Biochemist: The target is an excisionase from Bacillota, possibly just one domain of it: MYNAESTDVLYTVSEVAELIKTNTNYVYELINNGLLPALKLGSMKVSRAALLEFIEKYQGYDLTNPQEVKEITFKNE

The starting design is an 85-residue minibinder: QSPAEVKELLNANARRLFEEYRAAMREYYRLRKAGLDSSAAARQNQAAWKRFADALREQFPEFMAAVEDEDDLNWEFNLFVRSLD

A model of the two together, with the target as the first chain:
């Protein structure tokens, strides 16, 4: 079941993880390394705007290891 | 209560599940660092976390009831486990 709606203003870390098809600890890594802005409202929240801007900003990048942001490279080019 | 303090107090069942969680996390980061598909390992790590969290709930019900978001707790244990390695 889809846990987050596209019209929501704020998402929990779990909802972000589901939306971008990853796990919650990876989302915390994105936040902790300053790549994904967040709000602490008792627990951690991410605005819809911040999530969409993050996705747009990092198109073309390999964020597998959030400490080491690098452009996607293709071998055999 | 920090994850280090909690770890020192774990009963046998919770300790076994903590070590399974630690092993699953090690495998996830190994695959990710190697640039290999880590999606199955991430799901296994999450499942191991849930079993460990259930054991924490059983042994430390007041502590776990006070946790606002168990994902925050999982992150704290993630940081702790990585500090051991």
């Amino acid at each position: 079941m889809y846990n987050a709606e596209s019209t929501d203003v704020l998402y929990t870390v779990s909802e972000v993880a589901e939306l971008i098809k990853t796990n919650t600890n990876y989302v915390y890594e994105l936040i902790n390394n300053g790549l994904l802005p967040a709000l602490k409202l008792g627990s951690m929240k991410v605005s819809r705007a911040a999530l969409l801007e993050f996705i747009e900003k990092y198109q073309g990048y390999d964020l597998t290891n959030p400490q080491e942001v690098k452009e996607i490279t293709f071998k055999n080019e | 209560q920090s994850p280090a303090e909690v770890k020192e107090l774990l009963n046998a069942n919770a300790r076994r599940l903590f070590e399974e969680y630690r092993a699953a996390m090690r495998e996830y980061y190994r695959l990710r660092k190697a640039g290999l598909d880590s999606s199955a390992a991430a799901r296994q790590n999450q499942a191991a976390w849930k079993r460990f969290a259930d054991a924490l709930r059983e042994q430390f019900p007041e502590f776990m009831a006070a946790v606002e978001d168990e994902d925050d707790l999982n992150w704290e244990f993630n940081l702790f486990v990585r500090s051991l390695d």

Where do they meet?

Structural biologist: Around the target helix carrying T24, N25, Y28 and E29, and the loops holding N23, S43 and T64. The binder approaches mainly with helices 2 and 5. Every structure and effect here is predicted; none comes from measurement. Each trial is compared with the best design so far, the parent sequence.

Biochemist: Binder R32 forms a salt bridge with target E29 and hydrogen-bonds to the T64 backbone. Binder A42 grazes target N23, and binder D71 rests on target T24 and Y28. Briefly: R32->K + A42->V + D71->H and predicted binding?

Structural biologist: Impairs it, and no reliable pose emerges. Lysine keeps the charge but may not span both of arginine's partners, though any of the three swaps could be responsible.

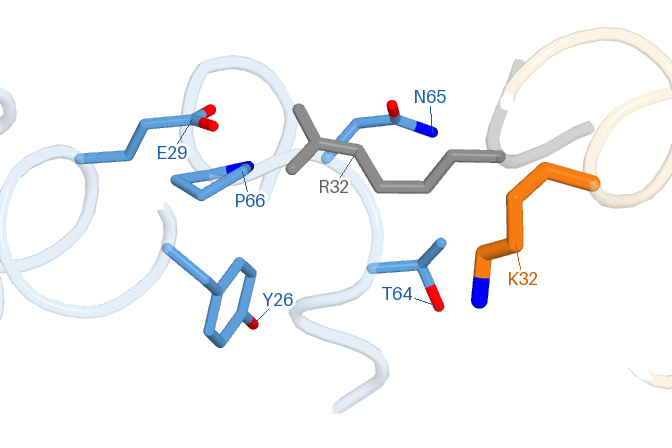
R32->K near target E29 and T64, with the old side chain gray, the new one orange and target residues blue. Throughout, dashed lines are the polar contacts of just the one model drawn; the text goes by what most predictions agree on, which may be fewer bonds.

Biochemist: Binder W75 lies across target N25, Y28, E29 and N32. Would R32->Q + D71->T + W75->L be a step backward?

Structural biologist: Yes, predicted binding worsens sharply, with no dependable placement. Losing two charges and a broad aromatic ring together may simply remove too much.

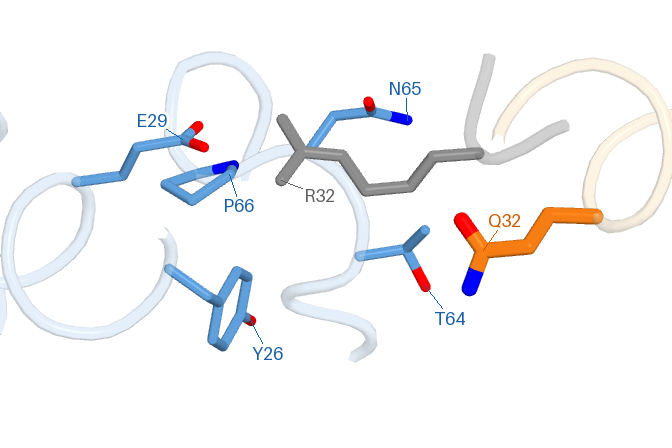
R32->Q near target Y26, E29 and T64.

Biochemist: Binder N74, beside W75 in helix 5, hydrogen-bonds to target N25. Is N74->S + W75->F harmful or helpful?

Structural biologist: Harmful, the predictions suggest. The pose shifts, S74 only brushes target T24, and F75 keeps just target Y28. Both side chains are smaller, so this pair probably covers the target helix less well.

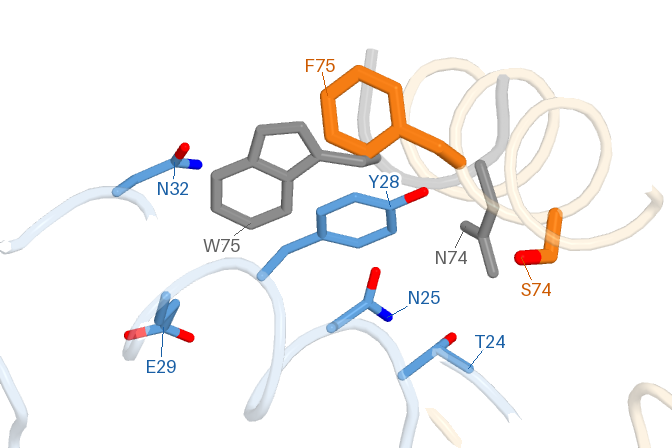
N74->S + W75->F beside target T24, N25 and Y28.

Biochemist: Binder D72 hydrogen-bonds to target Y28, partly through its own backbone, while R32 holds target E29 and T64. Does R32->K + D72->N cost us anything?

Structural biologist: Yes, much of the predicted binding is lost, along with any trustworthy pose. The swaps look conservative, but both alter hydrogen-bonding groups, and I cannot separate their effects.

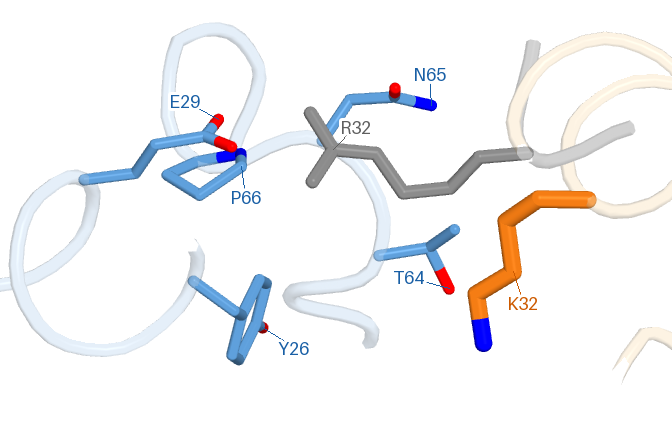
R32->K near target E29, T64 and P66.

Biochemist: Consider E68->Q, at a binder loop residue touching target G42. Does it raise, lower or preserve predicted binding?

Structural biologist: Preserves it. Q68 has no lasting contact, while binder N45 gains a hydrogen bond to target N23 and D71 loses its packing. The charge at 68 seems dispensable here. The parent sequence stays.

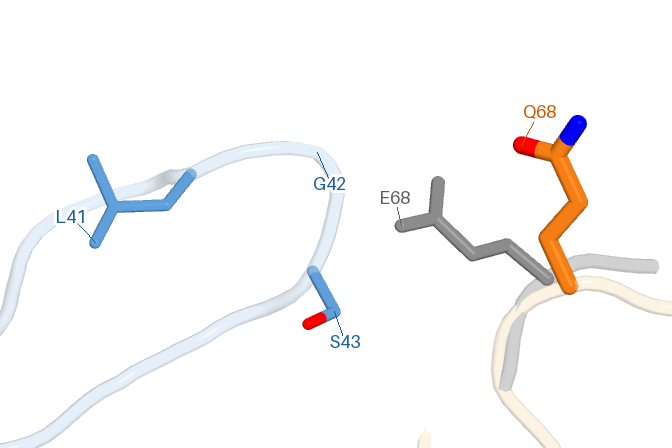
E68->Q beside target L41, G42 and S43.

Biochemist: Back to binder D71, against target T24 and Y28. Briefly: D71->E and binding?

Structural biologist: No real effect is predicted. The longer acid hydrogen-bonds to target T24, but binder N74 loses its bond to N25. That looks like an even trade, and the swap is not kept.

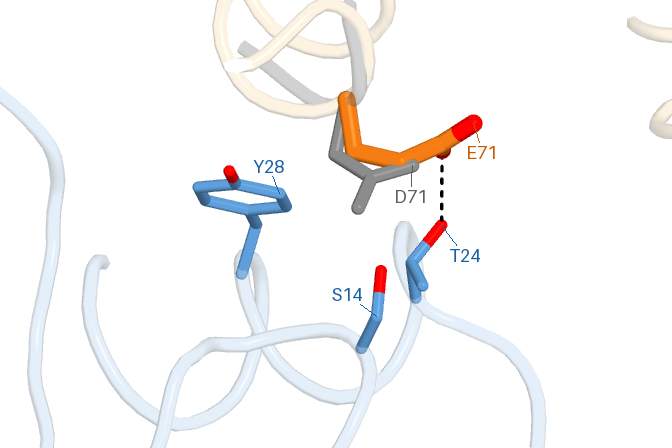
D71->E among target S14, T24 and Y28.

Biochemist: Binder A42, in helix 3, skims target N23, and W75 covers the target helix. Would A42->V + W75->D be a step backward?

Structural biologist: Yes, a long one in the predictions, leaving no credible pose. Aspartate replaces a large ring with a negative charge near target E29, plausibly causing repulsion, although the valine may contribute.

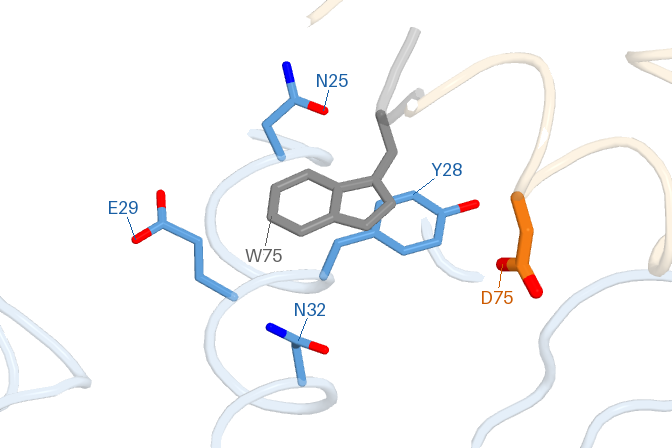
W75->D facing target N25, Y28, E29 and N32.

Biochemist: Binder D69 sits in a loop against target S43. Is D69->E harmful or helpful?

Structural biologist: Very harmful, apparently: the modelled complex no longer settles. This is a lone swap with the charge unchanged, so the extra length is the likely problem, though one contact hardly explains so large a drop.

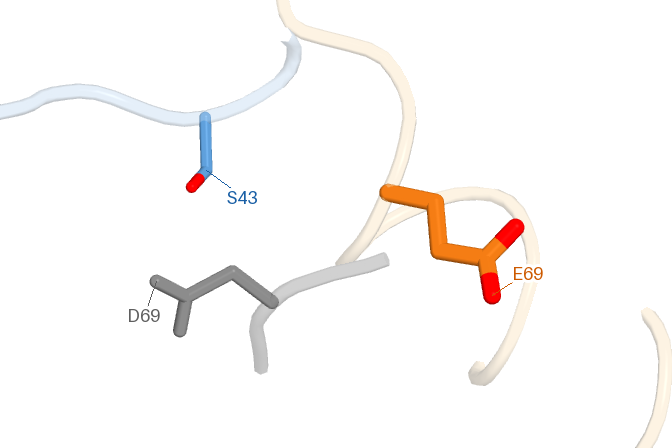
D69->E next to target S43.

Biochemist: Does R32->H + D69->F, changing the binder's partners for target E29 and S43, cost us anything?

Structural biologist: Yes, predicted binding falls steeply, and the pose is uncertain. Histidine is short and mostly neutral, a poor substitute in a salt bridge. Phenylalanine fits the suspicion that 69 dislikes larger residues, without proving it.

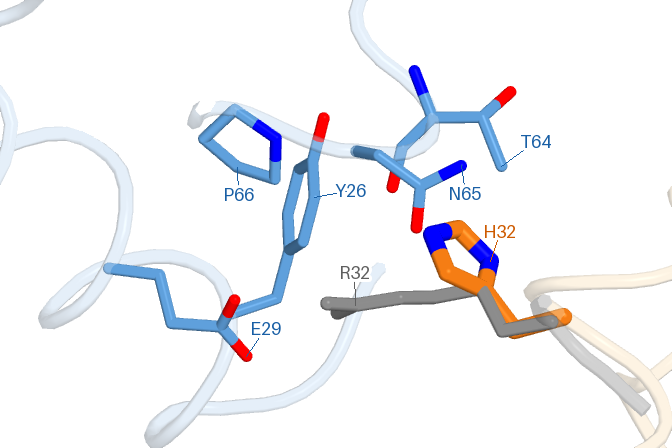
R32->H near target Y26, E29 and T64.

Biochemist: Consider Y29->W in helix 2, where the binder's tyrosine hydrogen-bonds to target E29. Does it raise, lower or preserve predicted binding?

Structural biologist: Raises it, giving a new parent sequence. W29 packs against target E29, binder R32 trades its salt bridge for contact with target Y26, and binder E68 hydrogen-bonds to S43. The broader ring may fit better, but with contacts also lost, that is tentative.

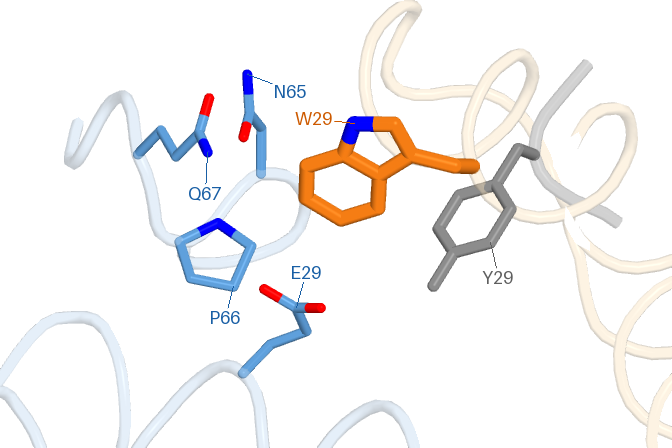
Y29->W beside target E29, N65 and P66.

Biochemist: Binder E20 and S38 have no regular target partners, and W75 now touches target Y28 and N32. Briefly: E20->Q + S38->M + W75->F and predicted binding?

Structural biologist: Impairs it badly, with no convincing pose. Shrinking the only contacting residue is a possible cause, but the other swaps could matter indirectly.

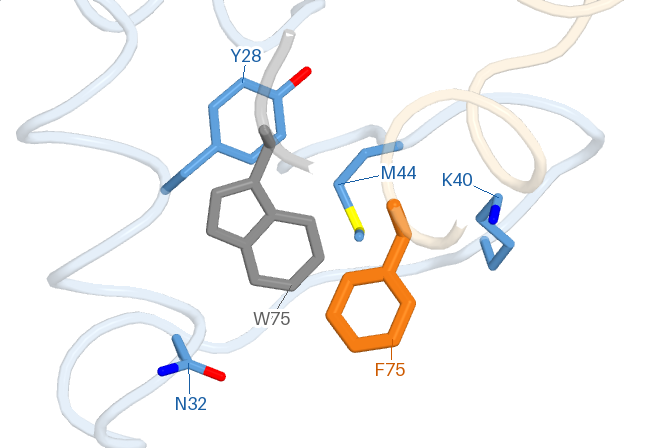
W75->F near target Y28, N32 and M44.

Biochemist: Binder A4, in helix 1, is also out of contact, like S38, while E68 touches target G42 and S43. Would A4->E + S38->F + E68->D be a step backward?

Structural biologist: No, a predicted step forward, and all three are carried on. The pose shifts and F38 packs against target Y26 and T64, while E4 and D68 make no lasting contact. Binder R32 regains its salt bridge, and R43 reaches target K21. The new aromatic packing is an attractive explanation, but is never tested alone.

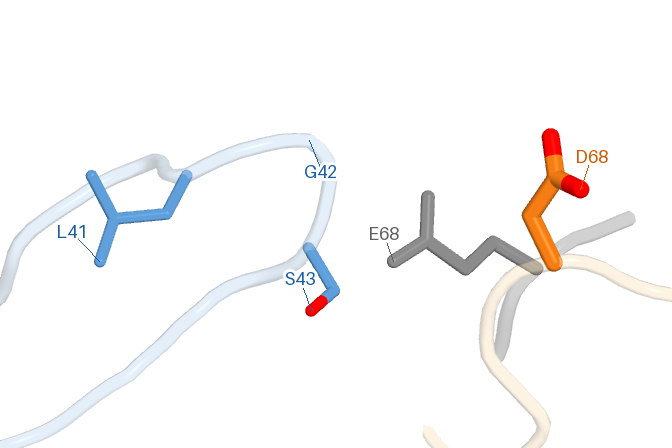
E68->D beside target L41, G42 and S43.

Biochemist: In helix 3, binder R43 lies against target K21, and N45 hydrogen-bonds to target N23. Is R43->E + N45->Q harmful or helpful?

Structural biologist: Strongly harmful, by prediction. E43 loses K21 despite the opposite charge, Q45 bonds to target N25 instead, and the pose moves. Binder A42 and Q46 lose contacts too, suggesting that helix 3 is unseated.

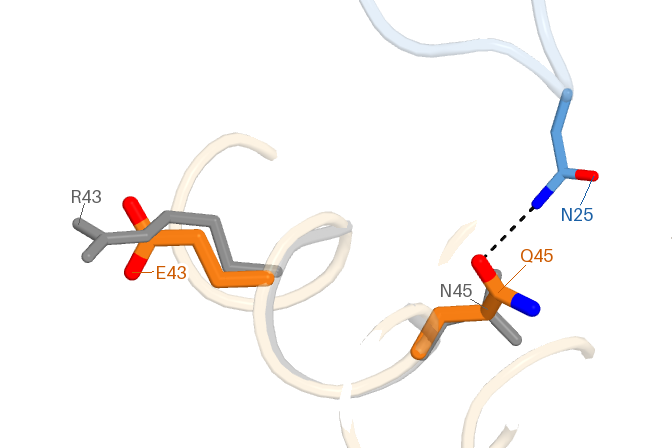
R43->E + N45->Q with target N25, the old binder superimposed on the new pose.

Biochemist: Binder W29 now just grazes target N25 and E29, N45 bonds to N23, and N74 bonds to T24. Does W29->Y + N45->Q + N74->Y cost us anything?

Structural biologist: Yes, a great deal of predicted binding, and no clear pose remains. It undoes an earlier gain and replaces two short hydrogen-bonding residues with longer ones, which may not fit.

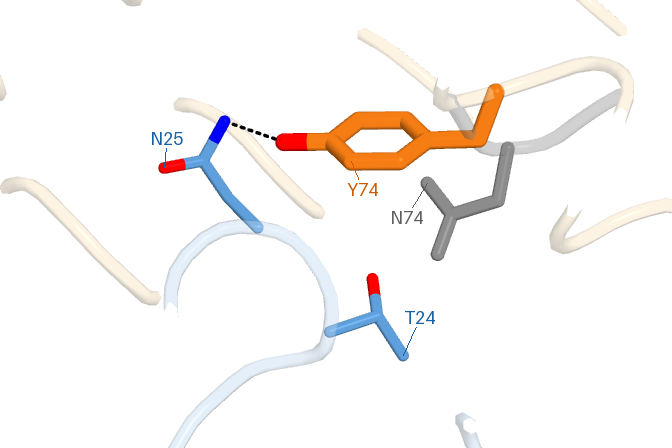
N74->Y beside target T24 and N25.

Biochemist: Binder Q46 touches target N23 and hydrogen-bonds to the T24 backbone, while W75 rests on target N25 and Y28. Consider Q46->L + W75->F. Does it raise, lower or preserve predicted binding?

Structural biologist: Raises it, and both join the parent sequence. L46 packs against target A17, E18 and N23, F75 keeps target Y28, and binder D69 gains a hydrogen bond to S43. Leucine probably suits the alanine and the neighboring side-chain carbons. F75 appeared in two losing combinations, so its value may depend on context.

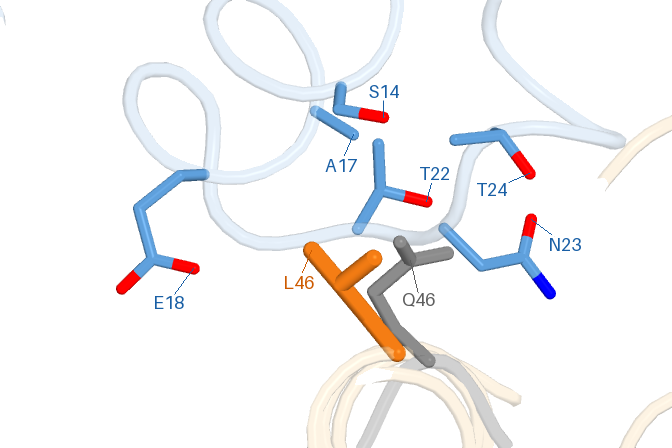
Q46->L among target A17, E18, N23 and T24.

Biochemist: Binder D69 has that bond to target S43, while K33 and D72 currently lack stable partners. Briefly: K33->D + D69->E + D72->E and predicted binding?

Structural biologist: Impairs it severely, and the binder cannot be placed reliably. D69->E did this alone earlier, making it the leading suspect.

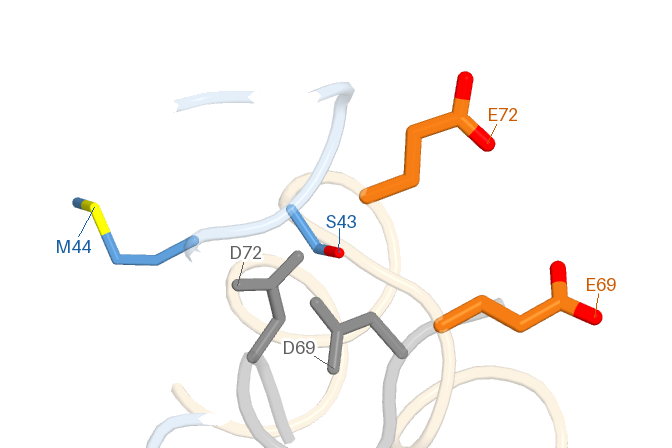
D69->E + D72->E, with target S43 and M44.

Biochemist: Would D72->E by itself, at that unengaged position, be a step backward?

Structural biologist: No, more like standing still in the predictions, so it is not kept. E72 only skims target Y28, K40 and G42, with gains and losses elsewhere. That points to 69 or 33 as the trouble in the previous trial.

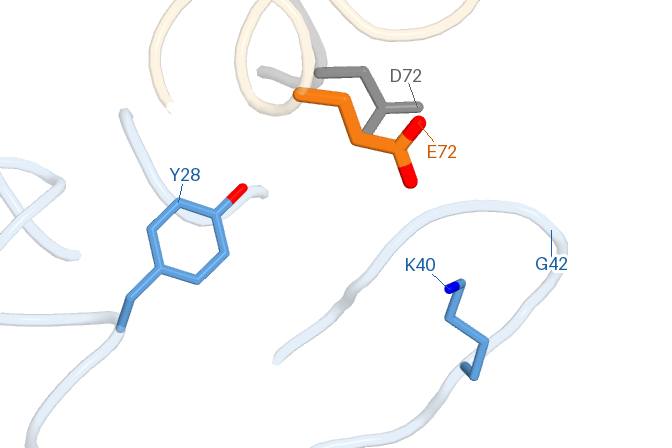
D72->E near target Y28, K40 and G42.

Biochemist: Binder loop residues D37 and D68 have no persistent target contact. Is D37->S + D68->E harmful or helpful?

Structural biologist: Very harmful, apparently, with no reliable predicted pose. The contacts do not explain it. Perhaps these residues shape the loops presenting binder F38 and D69.

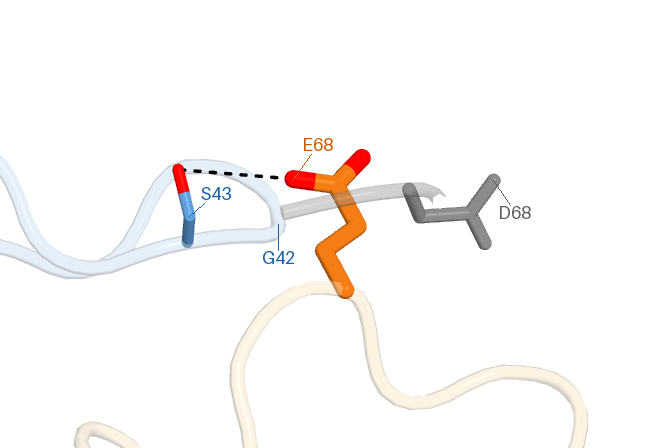
D68->E beside target G42 and S43.

Biochemist: Which design comes out best overall?

Structural biologist: The one carrying A4->E + Y29->W + S38->F + Q46->L + E68->D + W75->F. It is predicted to bind far better than the start, with a confidently modelled interface: QSPEEVKELLNANARRLFEEYRAAMREYWRLRKAGLDFSAAARQNLAAWKRFADALREQFPEFMAAVDDEDDLNFEFNLFVRSLD

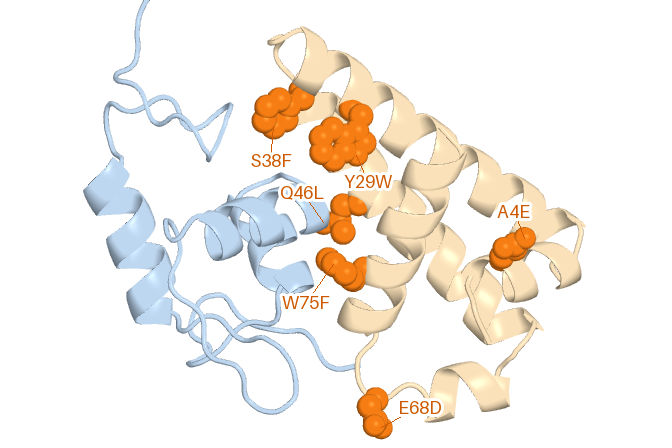
The final complex, with the target pale blue, the binder pale orange and side chains changed from the start as orange spheres.

Biochemist: So what does this target want from a binder?

Structural biologist: The predictions favor hydrophobic packing surrounded by well-fitted polar contacts. Binder W29 rests on target N25, F38 on Y26 and T64, L46 on A17 and E18, and an aromatic at 75 on target Y28. Only the tryptophan's benefit is isolated.

Among polar contacts, they favor binder R32 opposite target E29 and short side chains at 45, 69 and 74: N45 for target N23, D69 for S43 and N74 for T24. In the final model, binder Y28 also bonds to target N25, D71 to V13 and S14, and N78 to T24, while R43 lies against K21 and K50 pairs with E18.

The clearest thing to avoid is lengthening D69. Combinations that replace R32, lengthen N45 or remove the ring at 75 also fare poorly in the predictions, and even loop residues that never firmly touch the target deserve caution.